# Nanobody mutations against an acyl carrier protein

The target, an acyl carrier protein from the FCB group: MTEPSQDRVRTGIRDAFRRIAPEVDLESIDPSANLREEADLDSVDALNLIVLLDENLGVEIPESDYDQITTLADMRRYLTARIPGG

The starting nanobody: EVQLVESGGGLVQAGGSLRLSCAASGFTVRNNIMYWYRQAPGKEREWVAAILRSGRAKYADSVKGRFTISRDNSKNTVYLQMNSLKPEDTAVYYCNVLAVYPDGPAESYWGQGTQVTVSS

Structure prediction before any mutation:
Amino acid sequence: MTEPSQDRVRTGIRDAFRRIAPEVDLESIDPSANLREEADLDSVDALNLIVLLDENLGVEIPESDYDQITTLADMRRYLTARIPGG
Amino acid sequence: EVQLVESGGGLVQAGGSLRLSCAASGFTVRNNIMYWYRQAPGKEREWVAAILRSGRAKYADSVKGRFTISRDNSKNTVYLQMNSLKPEDTAVYYCNVLAVYPDGPAESYWGQGTQVTVSS
């Protein structure tokens, strides 16, 4: 039963963006494009996103892994593989 | 109403230690995400450490093992213990809060900074 994990990841990402960049429409973002550029995030926004994902989903993202979450598609894949229970 | 006041900066020899403090008012440090950043002359602002609401600490690779972030909720204060200091740690250090509200966007507030200078 893994569809709840994908739903939790999508909700966790959406909730984090609502806090740091509520003007961003995630459904309009090309999932393969550079997320920071598409959402116009500065370096502080990007770190806030990382920290909020940890708070929302319980997934710690080490600095060495930041290049594995540069697109929305990569971020979803990364988090789905690592959320507790999934 | 939100204020962050950093202190504890100064001049120290390489290999030395300093402890920075960030006194917070207008919010409780326990309920918010607290950060340390630094900025050296001519460089971009760089994240150093975070302490999450759970108390979990997170560090930039460049300071891991040398710096420790902590908080004292009774004093509403966040600390950065800096050991084994290097000249490349020379910077203005800023305390930052990401204030998370139940029904709105998070808000970010900054202190004025405290200078740390590490001489060789």

The site is mostly helical, with hydrophobic V44, L47, V51 and L52, polar N48, acidic D54, E55 and E63, and basic R19, plus loop residues such as P22 and E60. Numbering is sequential along each chain, not by an antibody scheme.

All structures and binding changes here are computational predictions, not observations. Each candidate mutates the reference, the best binder so far.

## I33->N + Y35->Q

Problem: What happens with two amides in CDR1?

Solution: Predicted binding is greatly impaired, and no reliable pose emerges. In the reference, I33 touches target V51 and E55, while Y35 covers target L47 and V51 and hydrogen-bonds to N48. Amides probably cover this hydrophobic patch poorly.

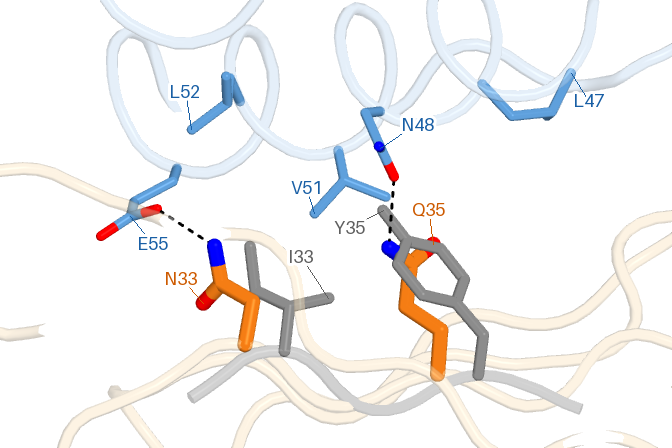
I33->N + Y35->Q near target L47, N48, V51 and E55, with old side chains gray, new ones orange and target residues blue. Here and below, any dashes link polar atoms that lie close in one sampled model; the description keeps to bonds found in a majority of the models.

## L52->I + P102->L

Problem: How do these aliphatic replacements in CDR2 and CDR3 fare?

Solution: They are predicted to impair binding severely. Binder I52 keeps leucine's contacts with target D54 and E55 but misses V51, and L102 lacks proline's backbone hydrogen bond to target R19. Either loss could matter.

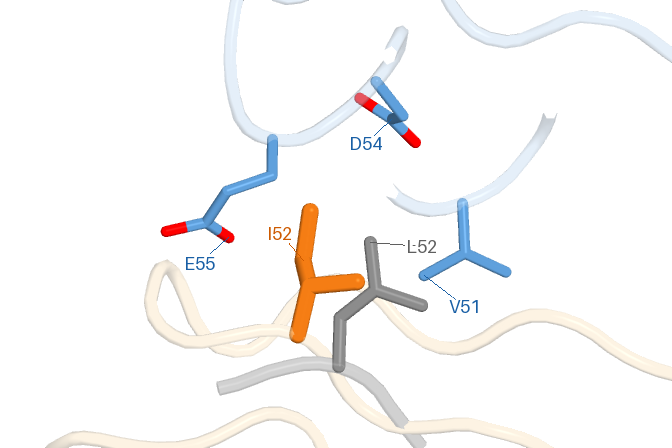
L52->I beside target V51, D54 and E55.

## L98->F + S108->N

Problem: What do a ring and an amide do in CDR3?

Solution: The pair impairs predicted binding. F98 keeps target N48 but trades target L52 for R19 and I20. N108 grazes target V44 and N48, where serine had no stable contact. Backbone bonds to target R19 shift from binder P102 and G104 to A99, and binder R53 nears that like charge, suggesting an unfavorable rearrangement.

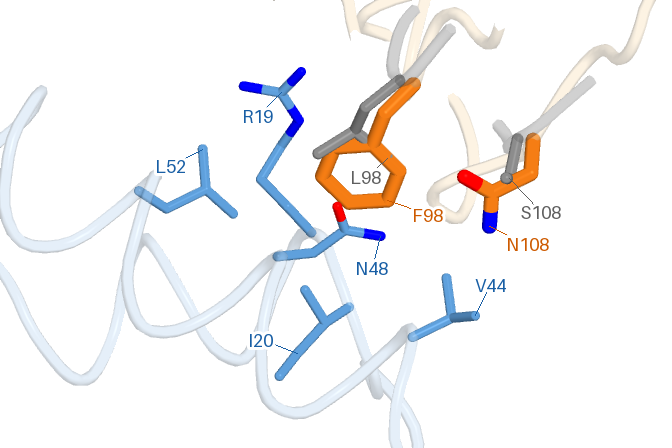
L98->F + S108->N among target R19, I20, V44, N48 and L52.

## S54->R + P105->E

Problem: What follows from adding two charges?

Solution: Modelled binding is greatly impaired, with no dependable pose. Binder S54 only brushed target E55, while P105 rested on target P22. Arginine may crowd the interface, or losing proline may loosen CDR3.

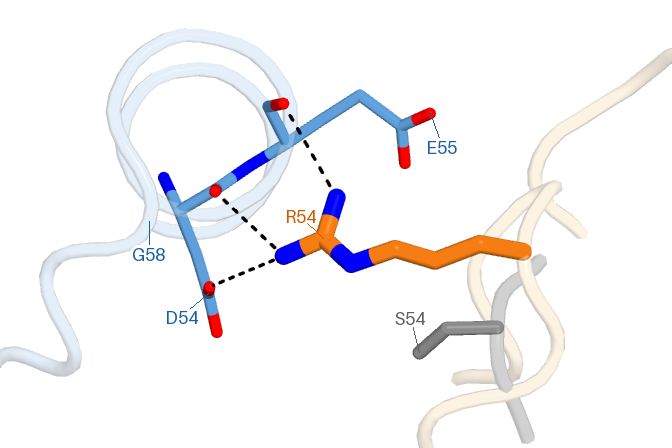
S54->R near target D54, E55 and G58.

## I33->Y + A106->W

Problem: How does the interface respond to two aromatics?

Solution: They sharply impair predicted binding and leave the pose uncertain. I33 lay against target V51 and E55, and A106 against target R19, sharing a backbone hydrogen bond with it. Either ring may be too bulky.

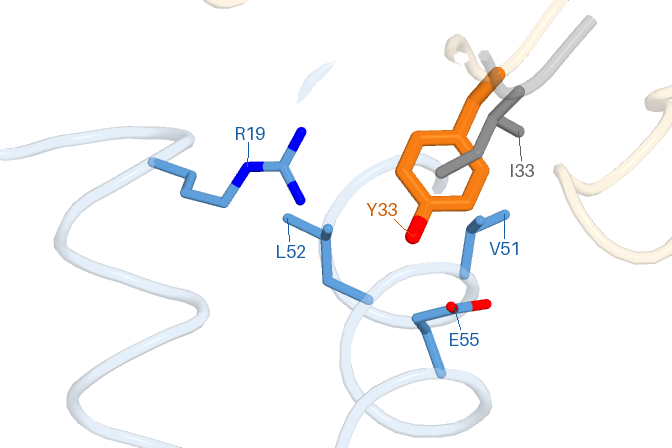
I33->Y near target V51, L52 and E55.

## D103->E

Problem: Does one extra methylene in CDR3 matter?

Solution: It is predicted to improve binding, and this candidate becomes the reference. Both acids only skim target R19. Binder V100 gains packing against R19 while P102 loses its backbone bond there, so the loop may settle differently, though these contacts do not clearly explain the gain.

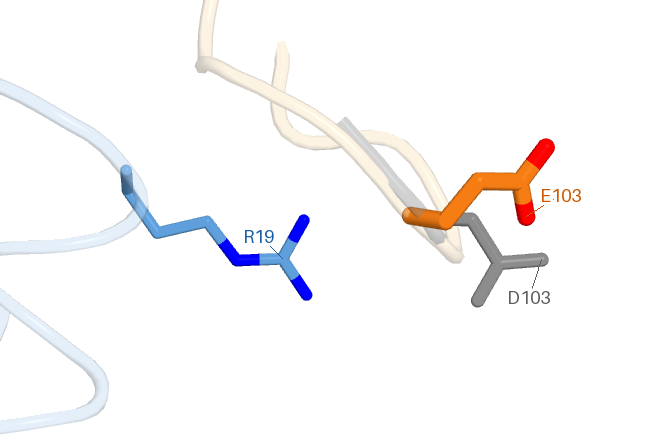
D103->E beside target R19.

## V100->L + S108->N

Problem: What comes of enlarging these CDR3 residues?

Solution: Predicted binding improves, and both mutations carry forward. L100 lies against target R19 as valine did. N108 hydrogen-bonds to target N48, which serine did not, and binder K58 shows a hydrogen bond to target Y66. The N48 bond plausibly helps, but N108 did not form it alongside F98, and neither mutation is tested alone.

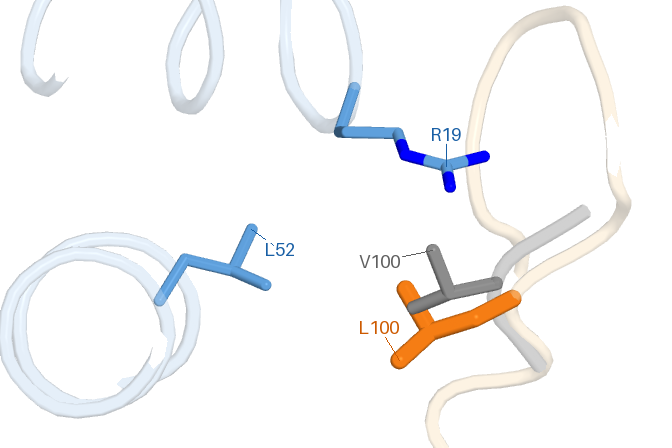
V100->L near target R19 and L52.

## L52->H

Problem: What does histidine do at this CDR2 position?

Solution: It greatly impairs predicted binding, and no convincing pose remains. Binder L52 spanned target V51, D54 and E55. Taken with the isoleucine candidate, this suggests that leucine's shape matters as well as its hydrophobicity.

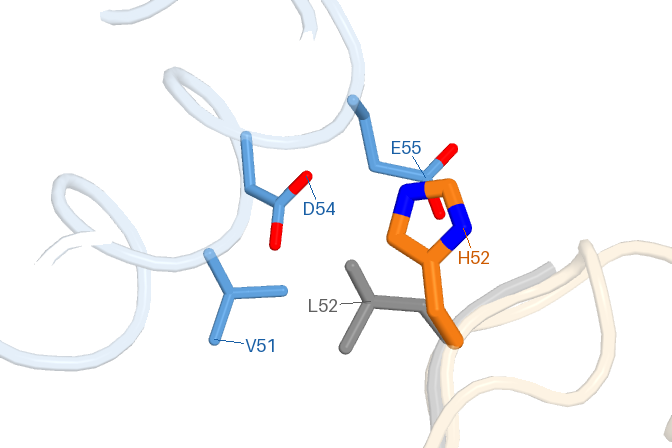
L52->H laid onto the earlier design's pose, beside target V51, D54 and E55.

## Y35->R + G104->A

Problem: What is the effect of a CDR1 charge and a CDR3 methyl group?

Solution: Binding is predicted to be heavily impaired, with the pose unresolved. Arginine would put a charge where tyrosine covered target L47 and V51. Alanine may restrict the backbone through which G104 bonded to target R19.

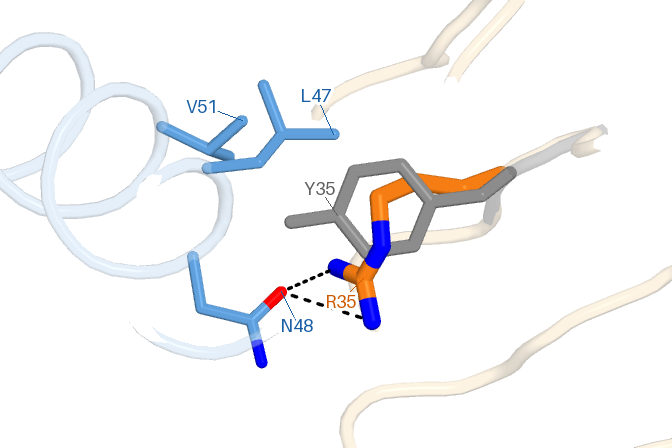
Y35->R near target L47, N48 and V51.

## A106->Q

Problem: How does a longer, polar side chain fare here?

Solution: Computed binding is severely impaired, and the binder finds no reliable placement. A106 sat against target R19, bonded backbone to backbone. That close approach probably leaves little room beyond a methyl group.

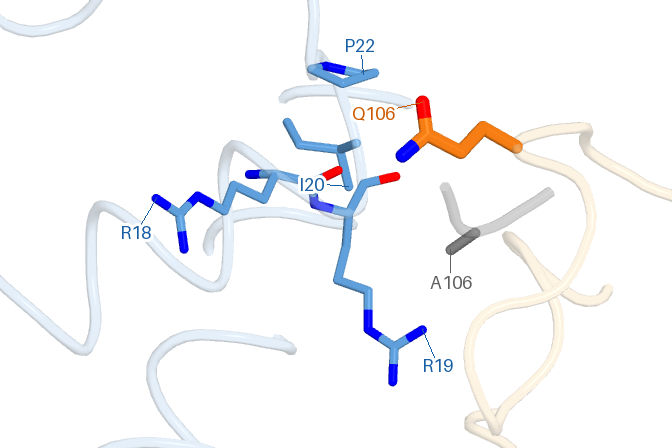
A106->Q laid onto the earlier design's pose, near target R18, R19, I20 and P22.

## Y59->F + A106->V

Problem: What about dropping a hydroxyl and adding a branch?

Solution: Together they greatly impair predicted binding, leaving no trustworthy pose. Binder Y59 hardly reached target E63, whereas A106 held target R19. Valine fits the pattern of larger residues faring poorly at 106, though F59 may contribute.

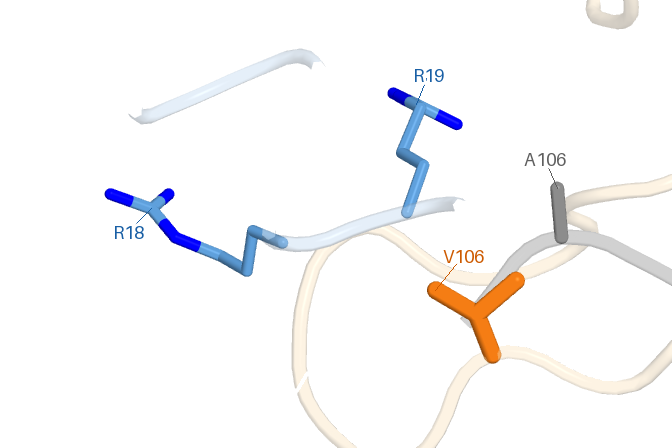
A106->V beside target R18 and R19.

## L98->F + Y101->F

Problem: What do two phenylalanines do in CDR3?

Solution: They are predicted to impair binding greatly. F98 again leaves target L52 for R19 and I20. F101 only grazes target R19, losing tyrosine's backbone hydrogen bond, and binder R56 stops packing against target E60. The ring at 98 may displace the loop.

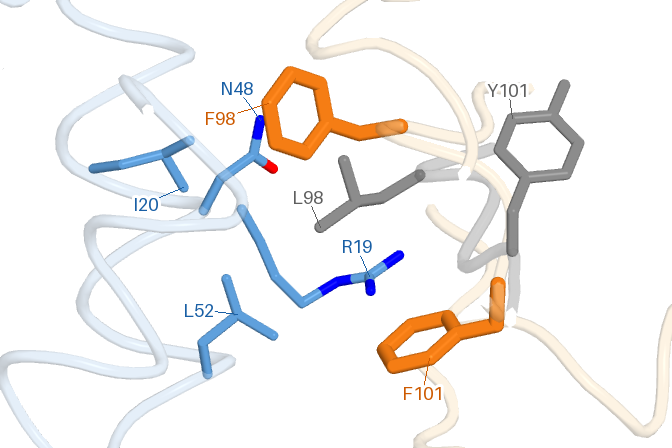
L98->F + Y101->F among target R19, I20, N48 and L52.

## R53->F + L98->Y

Problem: How do aromatics at these CDR2 and CDR3 positions compare?

Solution: Predicted binding is badly impaired, and the pose is uncertain. Phenylalanine cannot reproduce R53's salt bridge to target E55, and tyrosine puts another ring where L98 fitted against target N48 and L52. Their effects cannot be separated.

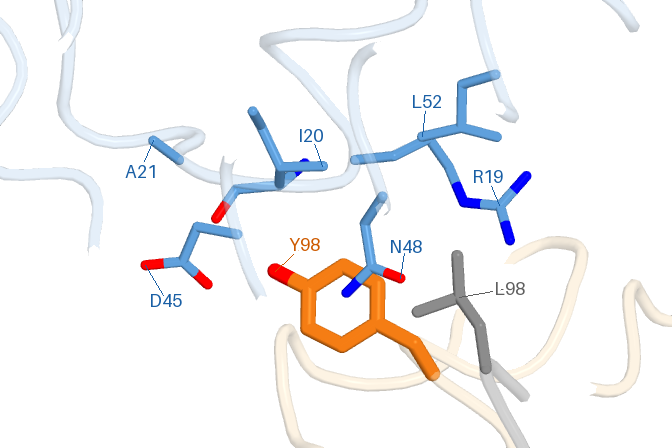
L98->Y near target R19, I20, N48 and L52.

## Y35->L

Problem: What happens when leucine replaces this CDR1 ring?

Solution: It strongly impairs modelled binding. L35 scarcely reaches target N48 and V51, losing tyrosine's L47 contact and N48 hydrogen bond. Binder Y37 picks up a bond to N48, but binder L52 and R56 lose packing. Tyrosine seems to supply both reach and a hydroxyl.

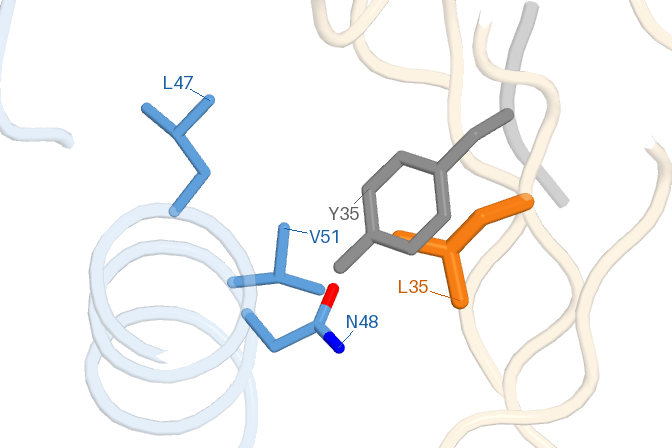
Y35->L beside target L47, N48 and V51.

## K58->L + A99->Y

Problem: What results from removing a CDR2 charge and adding a CDR3 ring?

Solution: Predicted binding improves, making this the reference. L58 packs against target E60, giving up lysine's hydrogen bonds to target Y66 and the I61 backbone. Neither residue at 99 has a lasting target contact, and binder A106 loses its packing on R19. The new packing or a steadier CDR3 might help, but the contacts leave the cause open.

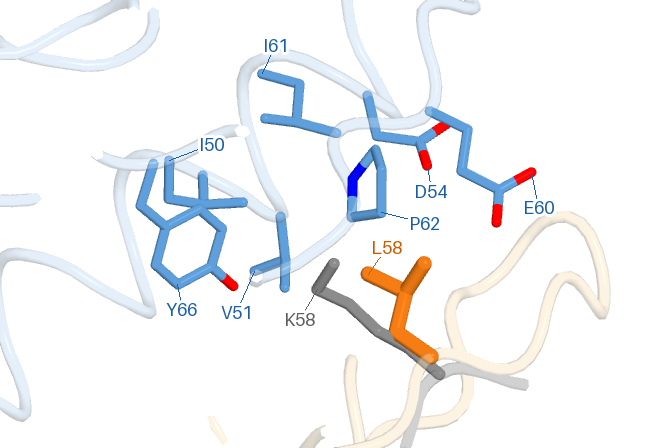
K58->L near target D54, E60, I61 and Y66.

## I33->L + R56->V

Problem: How do an isomer in CDR1 and a valine in CDR2 fare?

Solution: They greatly impair predicted binding. L33 keeps target V51 and E55 and adds target L52, but V56 loses touch with the target. Losing arginine's salt bridges to target D54 and E60 is the likelier cause.

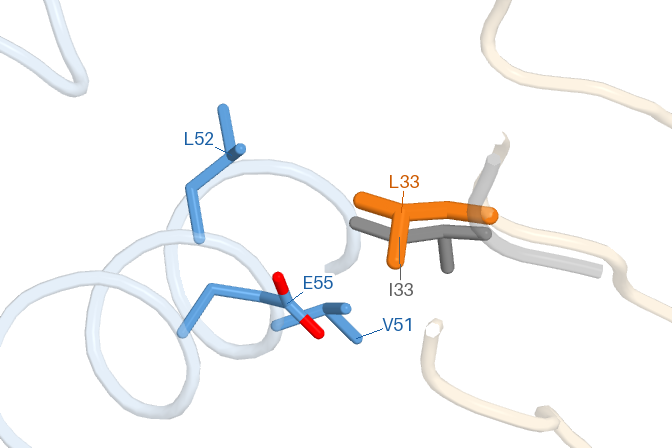
I33->L beside target V51, L52 and E55.

## The resulting design and its site

The best design carries K58->L + A99->Y + V100->L + D103->E + S108->N. It is predicted to improve binding greatly over the start, with a confidently modelled interface.

Its sequence: EVQLVESGGGLVQAGGSLRLSCAASGFTVRNNIMYWYRQAPGKEREWVAAILRSGRALYADSVKGRFTISRDNSKNTVYLQMNSLKPEDTAVYYCNVLYLYPEGPAENYWGQGTQVTVSS

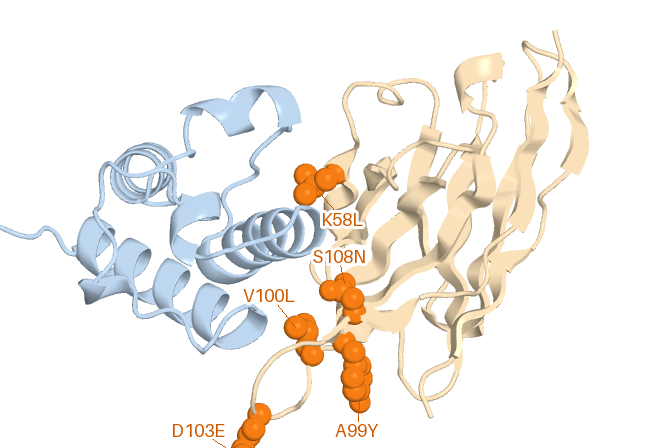
The final complex, with the target pale blue, the binder pale orange and side chains that differ from the start as orange spheres.

The predictions favor closely fitted hydrophobic cover for target V44, L47, V51 and L52, supplied by binder I33, Y35, Y37, W47, L52 and L98. Target N48 takes hydrogen bonds from binder Y35 and N108. The acidic patch of target D54, E55 and E60 appears to want arginines at binder 53 and 56, with leucine accepted at 58.

Target R19 is held mainly through the binder's backbone at Y101, G104 and A106, while P105 rests on target P22. The predictions favor alanine at 106 and the longer glutamate at 103.

They argue against replacing binder Y35 or L52 and against enlarging A106. More tentatively, since these mutations came in pairs, they discourage rings at 98, changes at 33 and loss of either CDR2 arginine.